The starting design is an antibody Fv modelled against an ArsR family transcriptional regulator from Caldiarchaeum subterraneum, where it sits across a helical patch and a neighbouring strand.

Target: MKALATHSKVLELLRKMGGKAMLQSLYDEIRRSDPKPTLQDLLQTLMKLEIHGKVRVSSLDEERKVVELVENVS

Starting design: VH: QVQLVQSGAEVRKPGASVKVSCKASGDTSNRYILSWVRQAPGQGLEWMGSISAVYGLTAYAQKFQGRVTITADESTSTAYMELSSLRSEDTAIYYCARRSLRARYFPSWGKGTLVTVSS VL: DIQMTQSPSTLSASIGDRVTITCRASEGIYDNLAWYQQKPGKAPKLLIYKASSLQSGAPSRFSGSGSGTDFTLTISSLQPDDFATYYCQQNDGLEVTFGGGTKLEIK

Computed backbone of the complex, before any changes:
Amino acid sequence: MKALATHSKVLELLRKMGGKAMLQSLYDEIRRSDPKPTLQDLLQTLMKLEIHGKVRVSSLDEERKVVELVENVS
Amino acid sequence: QVQLVQSGAEVRKPGASVKVSCKASGDTSNRYILSWVRQAPGQGLEWMGSISAVYGLTAYAQKFQGRVTITADESTSTAYMELSSLRSEDTAIYYCARRSLRARYFPSWGKGTLVTVSS
Amino acid sequence: DIQMTQSPSTLSASIGDRVTITCRASEGIYDNLAWYQQKPGKAPKLLIYKASSLQSGAPSRFSGSGSGTDFTLTISSLQPDDFATYYCQQNDGLEVTFGGGTKLEIK
């Protein structure tokens, strides 16, 4: 399904970017290979990923957000 | 535990708008989802909409789409719900309920705001 | 949109009875199900989360079970304080769905 594929791509890309990225940088990288998703689509995907414990989104200020990969270390 | 303090009772005429507030105390993090739920006299709980402050996302029940606006002011830890084009059937108690982002249940509820719509 | 069907809508029971209330989701929701108790003039109060976890401070006579689509709330021995209306609830992100409620009355 479209949302599931987007989830996997977001996680894979975030890993390639070092596990931490500015939201806009992550969005720009997604758009290099898939121009269809909007920023709102990405935010919904990230919210679902955070709800499931896979990422964390934090605000640097009222306009900028940081996305971090959450890795459980065993 | 987060405590939610809602604004006081409101009386409006049909066709007007109302704006209800919900102020959080005890935890001012923006990592929450806040939902508005109303209950007409003798009726069940009816979800109206939700906001995630950290994601800047809102969602509204289809029944209220176009009439409801939910906002949040992080500097004051206050969320708002505005309902326009009021009708008599909008008479209800309006609750705010808040959860942390990862929880899928609401441990915290406001006491409710009675909104009465009468001619 | 997920629909939550709650039954019965009204239930009459006596103190000491074992009471069971059911909630059915229109599609699978895993264990994403909460139960609330509401007394007249009061806000809903969380009783059970994640289908079966008892909220801190809730009486141990309350239990929840189920996963997928079919869920139950059980009161093992009904007490006077338990006469109230009960709601199930699920959400996935921003959208919230409540069941229609079950009013538990004294027989």

H: and L: mark the binder's heavy and light chains, each numbered sequentially, and unprefixed residues are the target's. In CDR-H2, H:Y55 lies against L43, L46, M47, E50 and V57, hydrogen bonding to E50 and the L46 backbone, with H:V54 and H:L57 flanking it. In CDR-H1, H:R31 forms a salt bridge with E50. CDR-H3 meets E50 and I51, while CDR-L3 meets M47 and K48.

All structures and binding effects here are computed, not measured. Each round makes its swaps on the template, the best design so far.

Quick check on H:Y55N/H:L101Y: gain, loss, or wash?

Prediction: A large loss. The variant has no reliable pose, so its contacts are unknown. Small, polar asparagine probably cannot cover the hydrophobic patch under H:Y55, though replacing H:L101 beside E50 may also contribute.

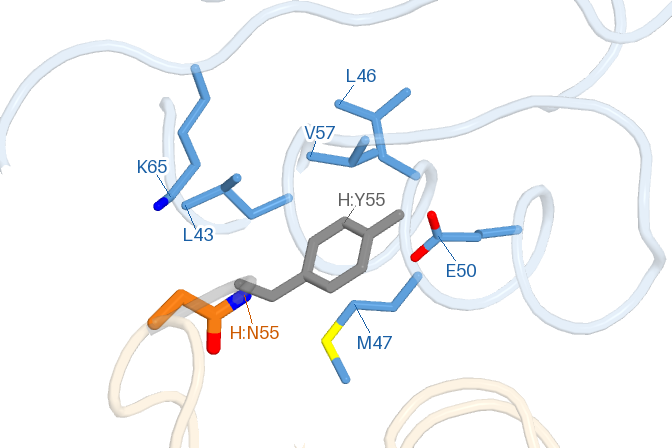
H:Y55N near L43, L46, M47 and E50, with the old side chain gray, the new one orange and target residues blue. The close-ups each come from a single predicted structure, whose polar contacts are dashed; the description keeps to bonds found in a majority of the models.

Is it true that H:Y55G/H:L101F/L:L94I binds more poorly than the template?

Prediction: Yes, more poorly. Glycine gives up the tyrosine's packing, and the binder shifts, with the H:G55 backbone hydrogen bonding to K65. H:F101 adds contact with I51 and L:I94 with K48, but H:R31 loses its bond to V57 and H:L57 leaves L43 and Q44. The new contacts apparently cannot replace the old.

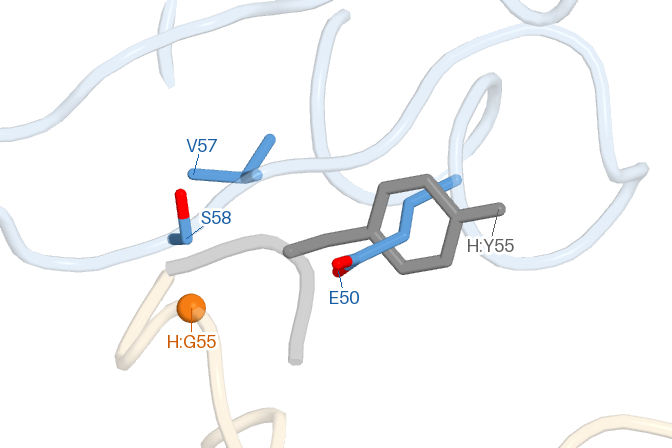
H:Y55G near E50, V57 and S58, with the old binder laid onto the new pose.

Does H:Y55D/H:R104S compromise binding?

Prediction: Yes, severely. No dependable pose emerges. In the template, H:R104 of CDR-H3 only grazes I51 and H52, so the likelier cause is aspartate, which would put a negative charge beside E50 and a nonpolar surface.

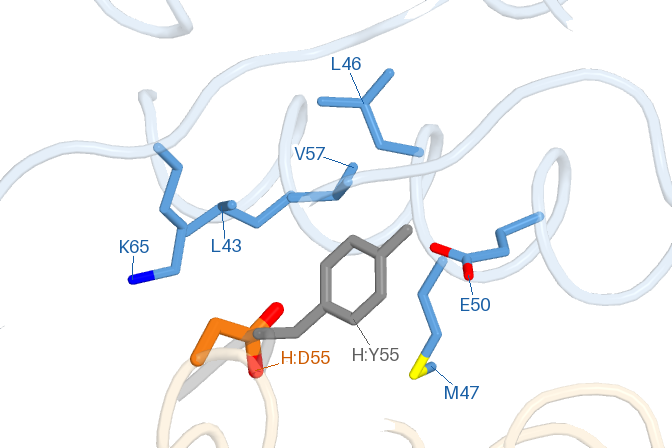
H:Y55D near L43, M47, E50 and V57, with the variant laid onto the template's pose.

Does binding survive L:D92S/L:L94V intact?

Prediction: No, it weakens. Neutral serine drops the salt bridge to K48, and the shorter valine no longer rests on M47. Either loss in CDR-L3 could account for the decline.

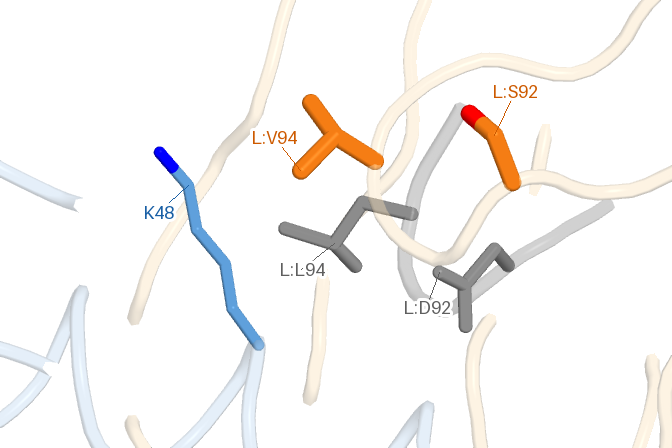
L:L94V and L:D92S with K48, the old binder laid onto the new pose.

Does H:R31L/H:S52L/L:G93R make this a weaker binder?

Prediction: Yes, far weaker. The variant cannot be placed with confidence. Leucine cannot reproduce the salt bridge from H:R31 to E50. H:S52 and L:G93 both skim M47, so larger side chains there might also crowd the interface.

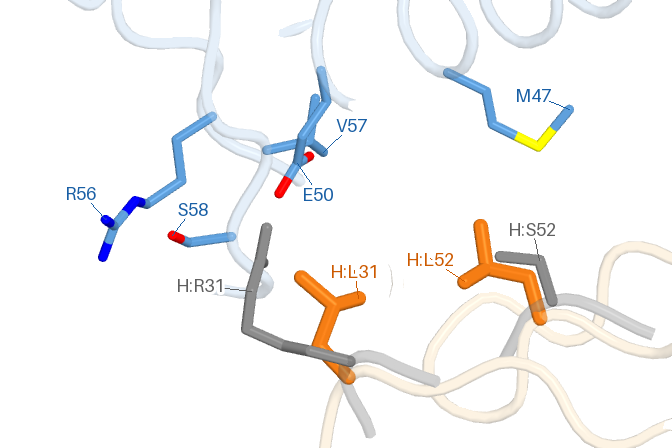
H:R31L and H:S52L near M47, E50, R56 and V57, laid onto the template's pose.

Is H:L34F/H:V54F a gain, a loss, or a wash?

Prediction: A gain, and this becomes the template. Where H:V54 touches only V57, H:F54 spreads across V57, S58 and K65 and adds a backbone hydrogen bond to K65. H:L101 picks up M47 and I51, while H:Y55 loses its bond to L46 and H:R102 eases off I51. H:F34 in CDR-H1 makes no lasting contact, so wider coverage of the strand surface is the likely explanation, though neither swap is tested alone.

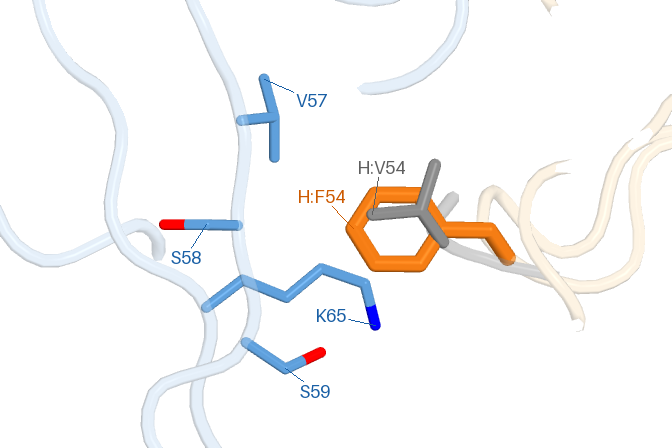
H:V54F beside V57, S58, S59 and K65.

Would you agree that H:R31S/H:Y55L/H:L101Y binds less well than the template?

Prediction: Yes, far less well. No convincing pose is found. Serine lacks the charge of H:R31 and leucine the hydroxyl of H:Y55, which probably deprives E50 of its polar partners. The packing of H:L101 may suffer too.

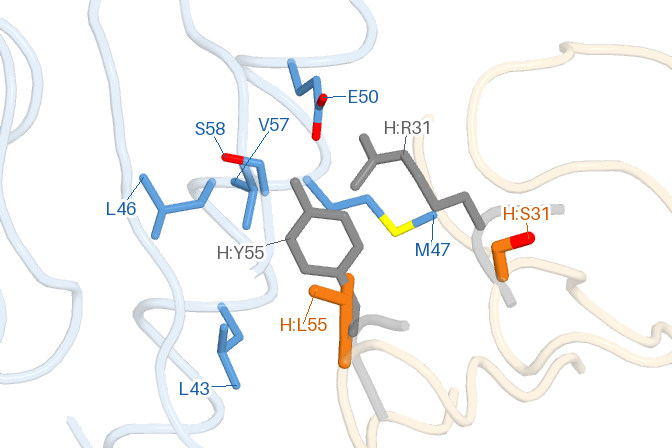
H:Y55L and H:R31S near L43, M47, E50 and V57.

Is binding compromised by H:R102G/H:R104S?

Prediction: Yes, it is. These CDR-H3 positions only brush the target around I51, before and after. Elsewhere, light-chain packing increases, but H:Y55 loses its L46 contact and E50 hydrogen bond, and H:L57 leaves Q44. The arginines may therefore help indirectly, through loop shape or charge.

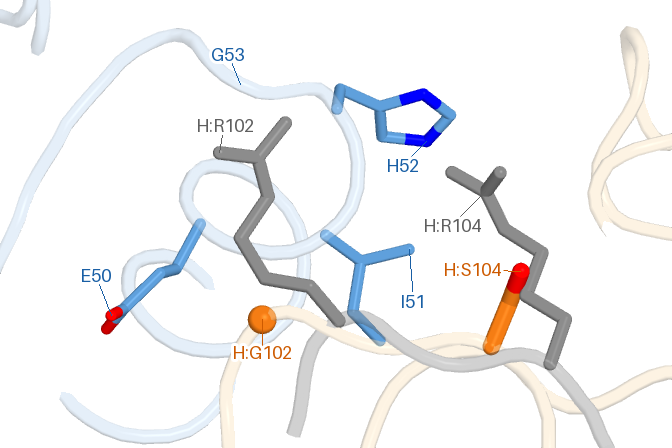
H:R102G and H:R104S near E50, I51, H52 and G53.

Does binding come through H:L101Y/H:R104K intact?

Prediction: No, it weakens. H:L101 touches M47, E50 and I51, whereas tyrosine keeps only E50. H:K104 settles against I51, but H:F54 loses its hydrogen bond to K65. Leucine seems to fit this nonpolar spot better than the larger, more polar ring.

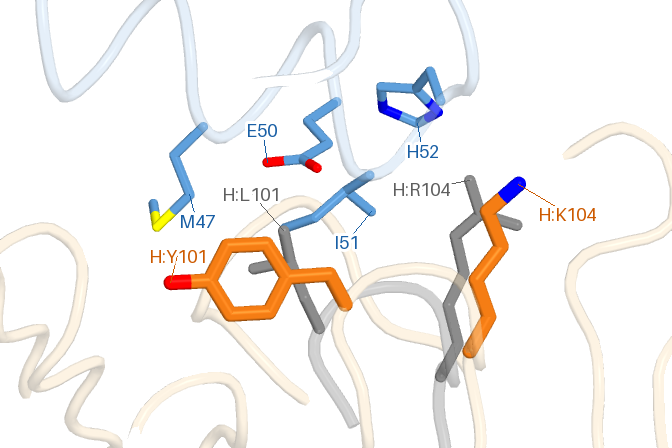
H:L101Y and H:R104K near M47, E50, I51 and H52.

Does H:R31K/H:A103S make the antibody a weaker binder?

Prediction: No, a stronger one, and both swaps carry forward. Lysine preserves the E50 salt bridge and the hydrogen bond to the V57 backbone. Position H:103 still has no steady contact, but neighbouring H:R104 now leans on I51. These small changes do not clearly explain the gain.

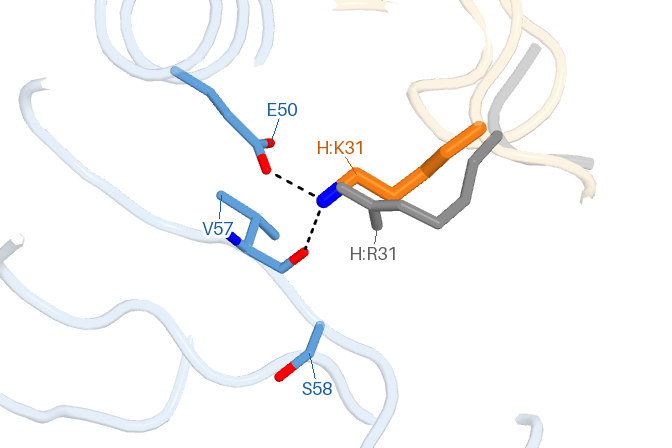
H:R31K beside E50, V57 and S58.

Quick check on H:L57V/H:R104P: gain, loss, or wash?

Prediction: A loss. The shorter H:V57 keeps Q44 and M47 but no longer reaches L43. Proline gives up the arginine's contact with I51 and its hydrogen bond to H52, and may also constrain CDR-H3.

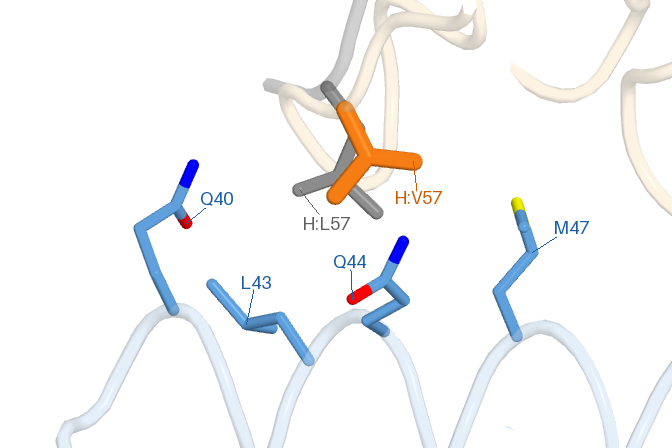
H:L57V near Q40, L43, Q44 and M47.

Is it true that H:F54V/H:T58A binds more poorly than the template?

Prediction: Yes, much more poorly. The model gives no trustworthy pose. Valine presumably surrenders the ring's reach to S58 and K65, yet the starting design docks with valine here, so that explanation is incomplete. H:T58 has no steady target contact but might support CDR-H2.

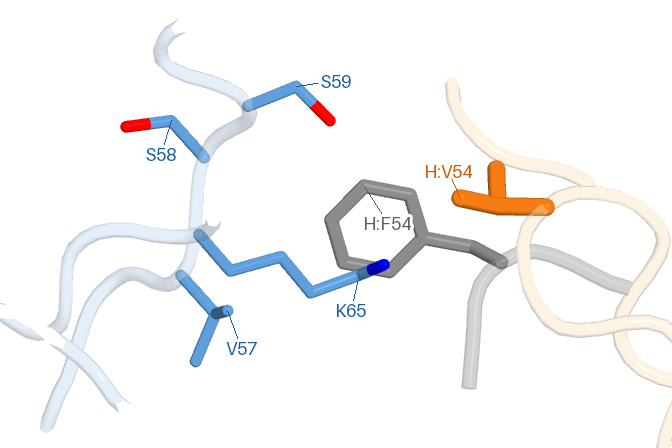
H:F54V near V57, S58, S59 and K65, laid onto the template's pose.

Does H:R102K/L:D92E/L:G93Y compromise binding?

Prediction: It doesn't; it strengthens it, giving a new template. Where L:G93 hardly meets the target, tyrosine lies against K48, I51 and H52 and hydrogen bonds to H52. L:E92 trades the K48 salt bridge for a hydrogen bond to H52, and H:K102 rests on E50. H:R104 loosens its hold on I51 and H52. The new ring plausibly drives the gain, but its effect is not isolated.

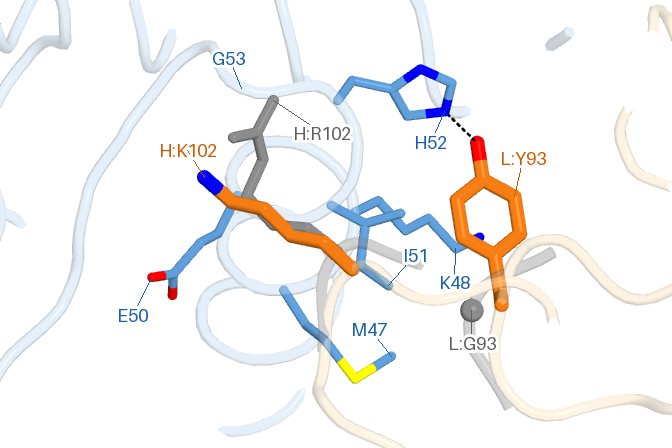
L:G93Y and H:R102K near K48, E50, I51 and H52.

Does binding survive H:F54I/H:Y55L/H:R104S intact?

Prediction: No, it weakens sharply. The variant finds no reliable placement. H:R104 is now peripheral, so suspicion falls on the CDR-H2 rings. Their replacements remain hydrophobic but lack the broad faces and the hydroxyl that bonds to E50.

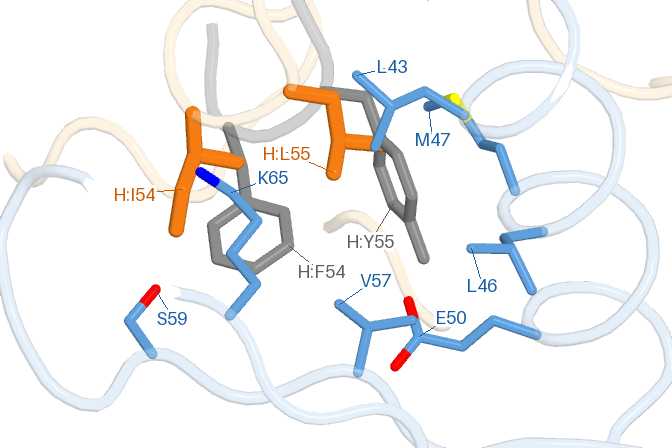
H:Y55L and H:F54I near L43, M47, E50, V57 and K65.

Does H:S52T/L:L94F make this a weaker binder?

Prediction: Yes, weaker. H:T52 skims M47 as serine does, and L:F94 sits against it as leucine does, so the contacts do not explain the drop. Extra bulk around M47 is one possible cause.

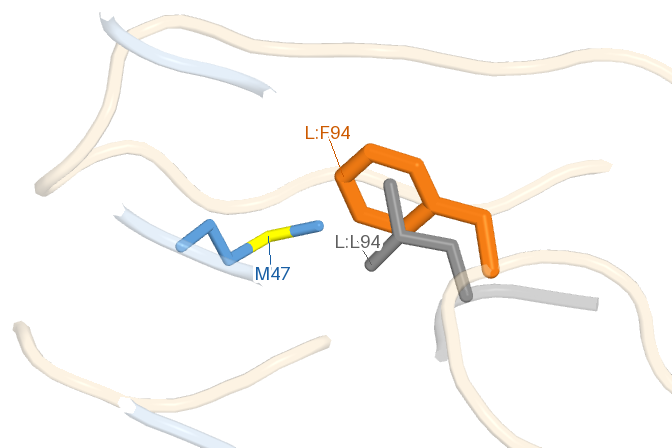
L:L94F beside M47.

The best design carries H:R31K/H:L34F/H:V54F/H:R102K/H:A103S/L:D92E/L:G93Y. It has a confidently modelled interface and is predicted to bind far better than the start.

Final design: VH: QVQLVQSGAEVRKPGASVKVSCKASGDTSNKYIFSWVRQAPGQGLEWMGSISAFYGLTAYAQKFQGRVTITADESTSTAYMELSSLRSEDTAIYYCARRSLKSRYFPSWGKGTLVTVSS VL: DIQMTQSPSTLSASIGDRVTITCRASEGIYDNLAWYQQKPGKAPKLLIYKASSLQSGAPSRFSGSGSGTDFTLTISSLQPDDFATYYCQQNEYLEVTFGGGTKLEIK

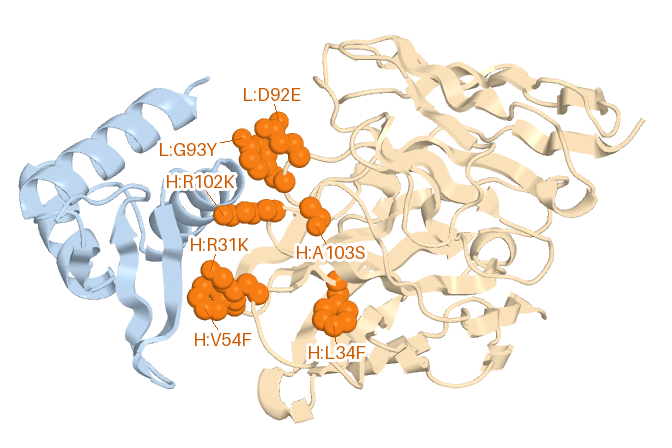
The final complex, with the target pale blue, the binder pale orange and side chains that differ from the start as orange spheres.

For this target, the predictions favor an aromatic and hydrophobic CDR-H2: H:F54 over V57, S58 and K65, H:Y55 on the patch around L43 and M47 with a hydrogen bond to E50, and H:L57 along the helix. They also favor a positive side chain at H:31 to pair with E50, leucines at H:101 and L:94 against I51 and M47 respectively, and tyrosine at L:93 beside an acidic L:92 to engage the region from K48 to H52.

Because the swaps come in groups, the cautions are inferences. Every variant that replaces H:Y55 is predicted to bind worse, as is every one that removes the charge at H:31 or puts a ring at H:101. The predictions also discourage shrinking H:F54 or H:L57, stripping positive charge from CDR-H3, and adding bulk at H:52 and L:94 around M47.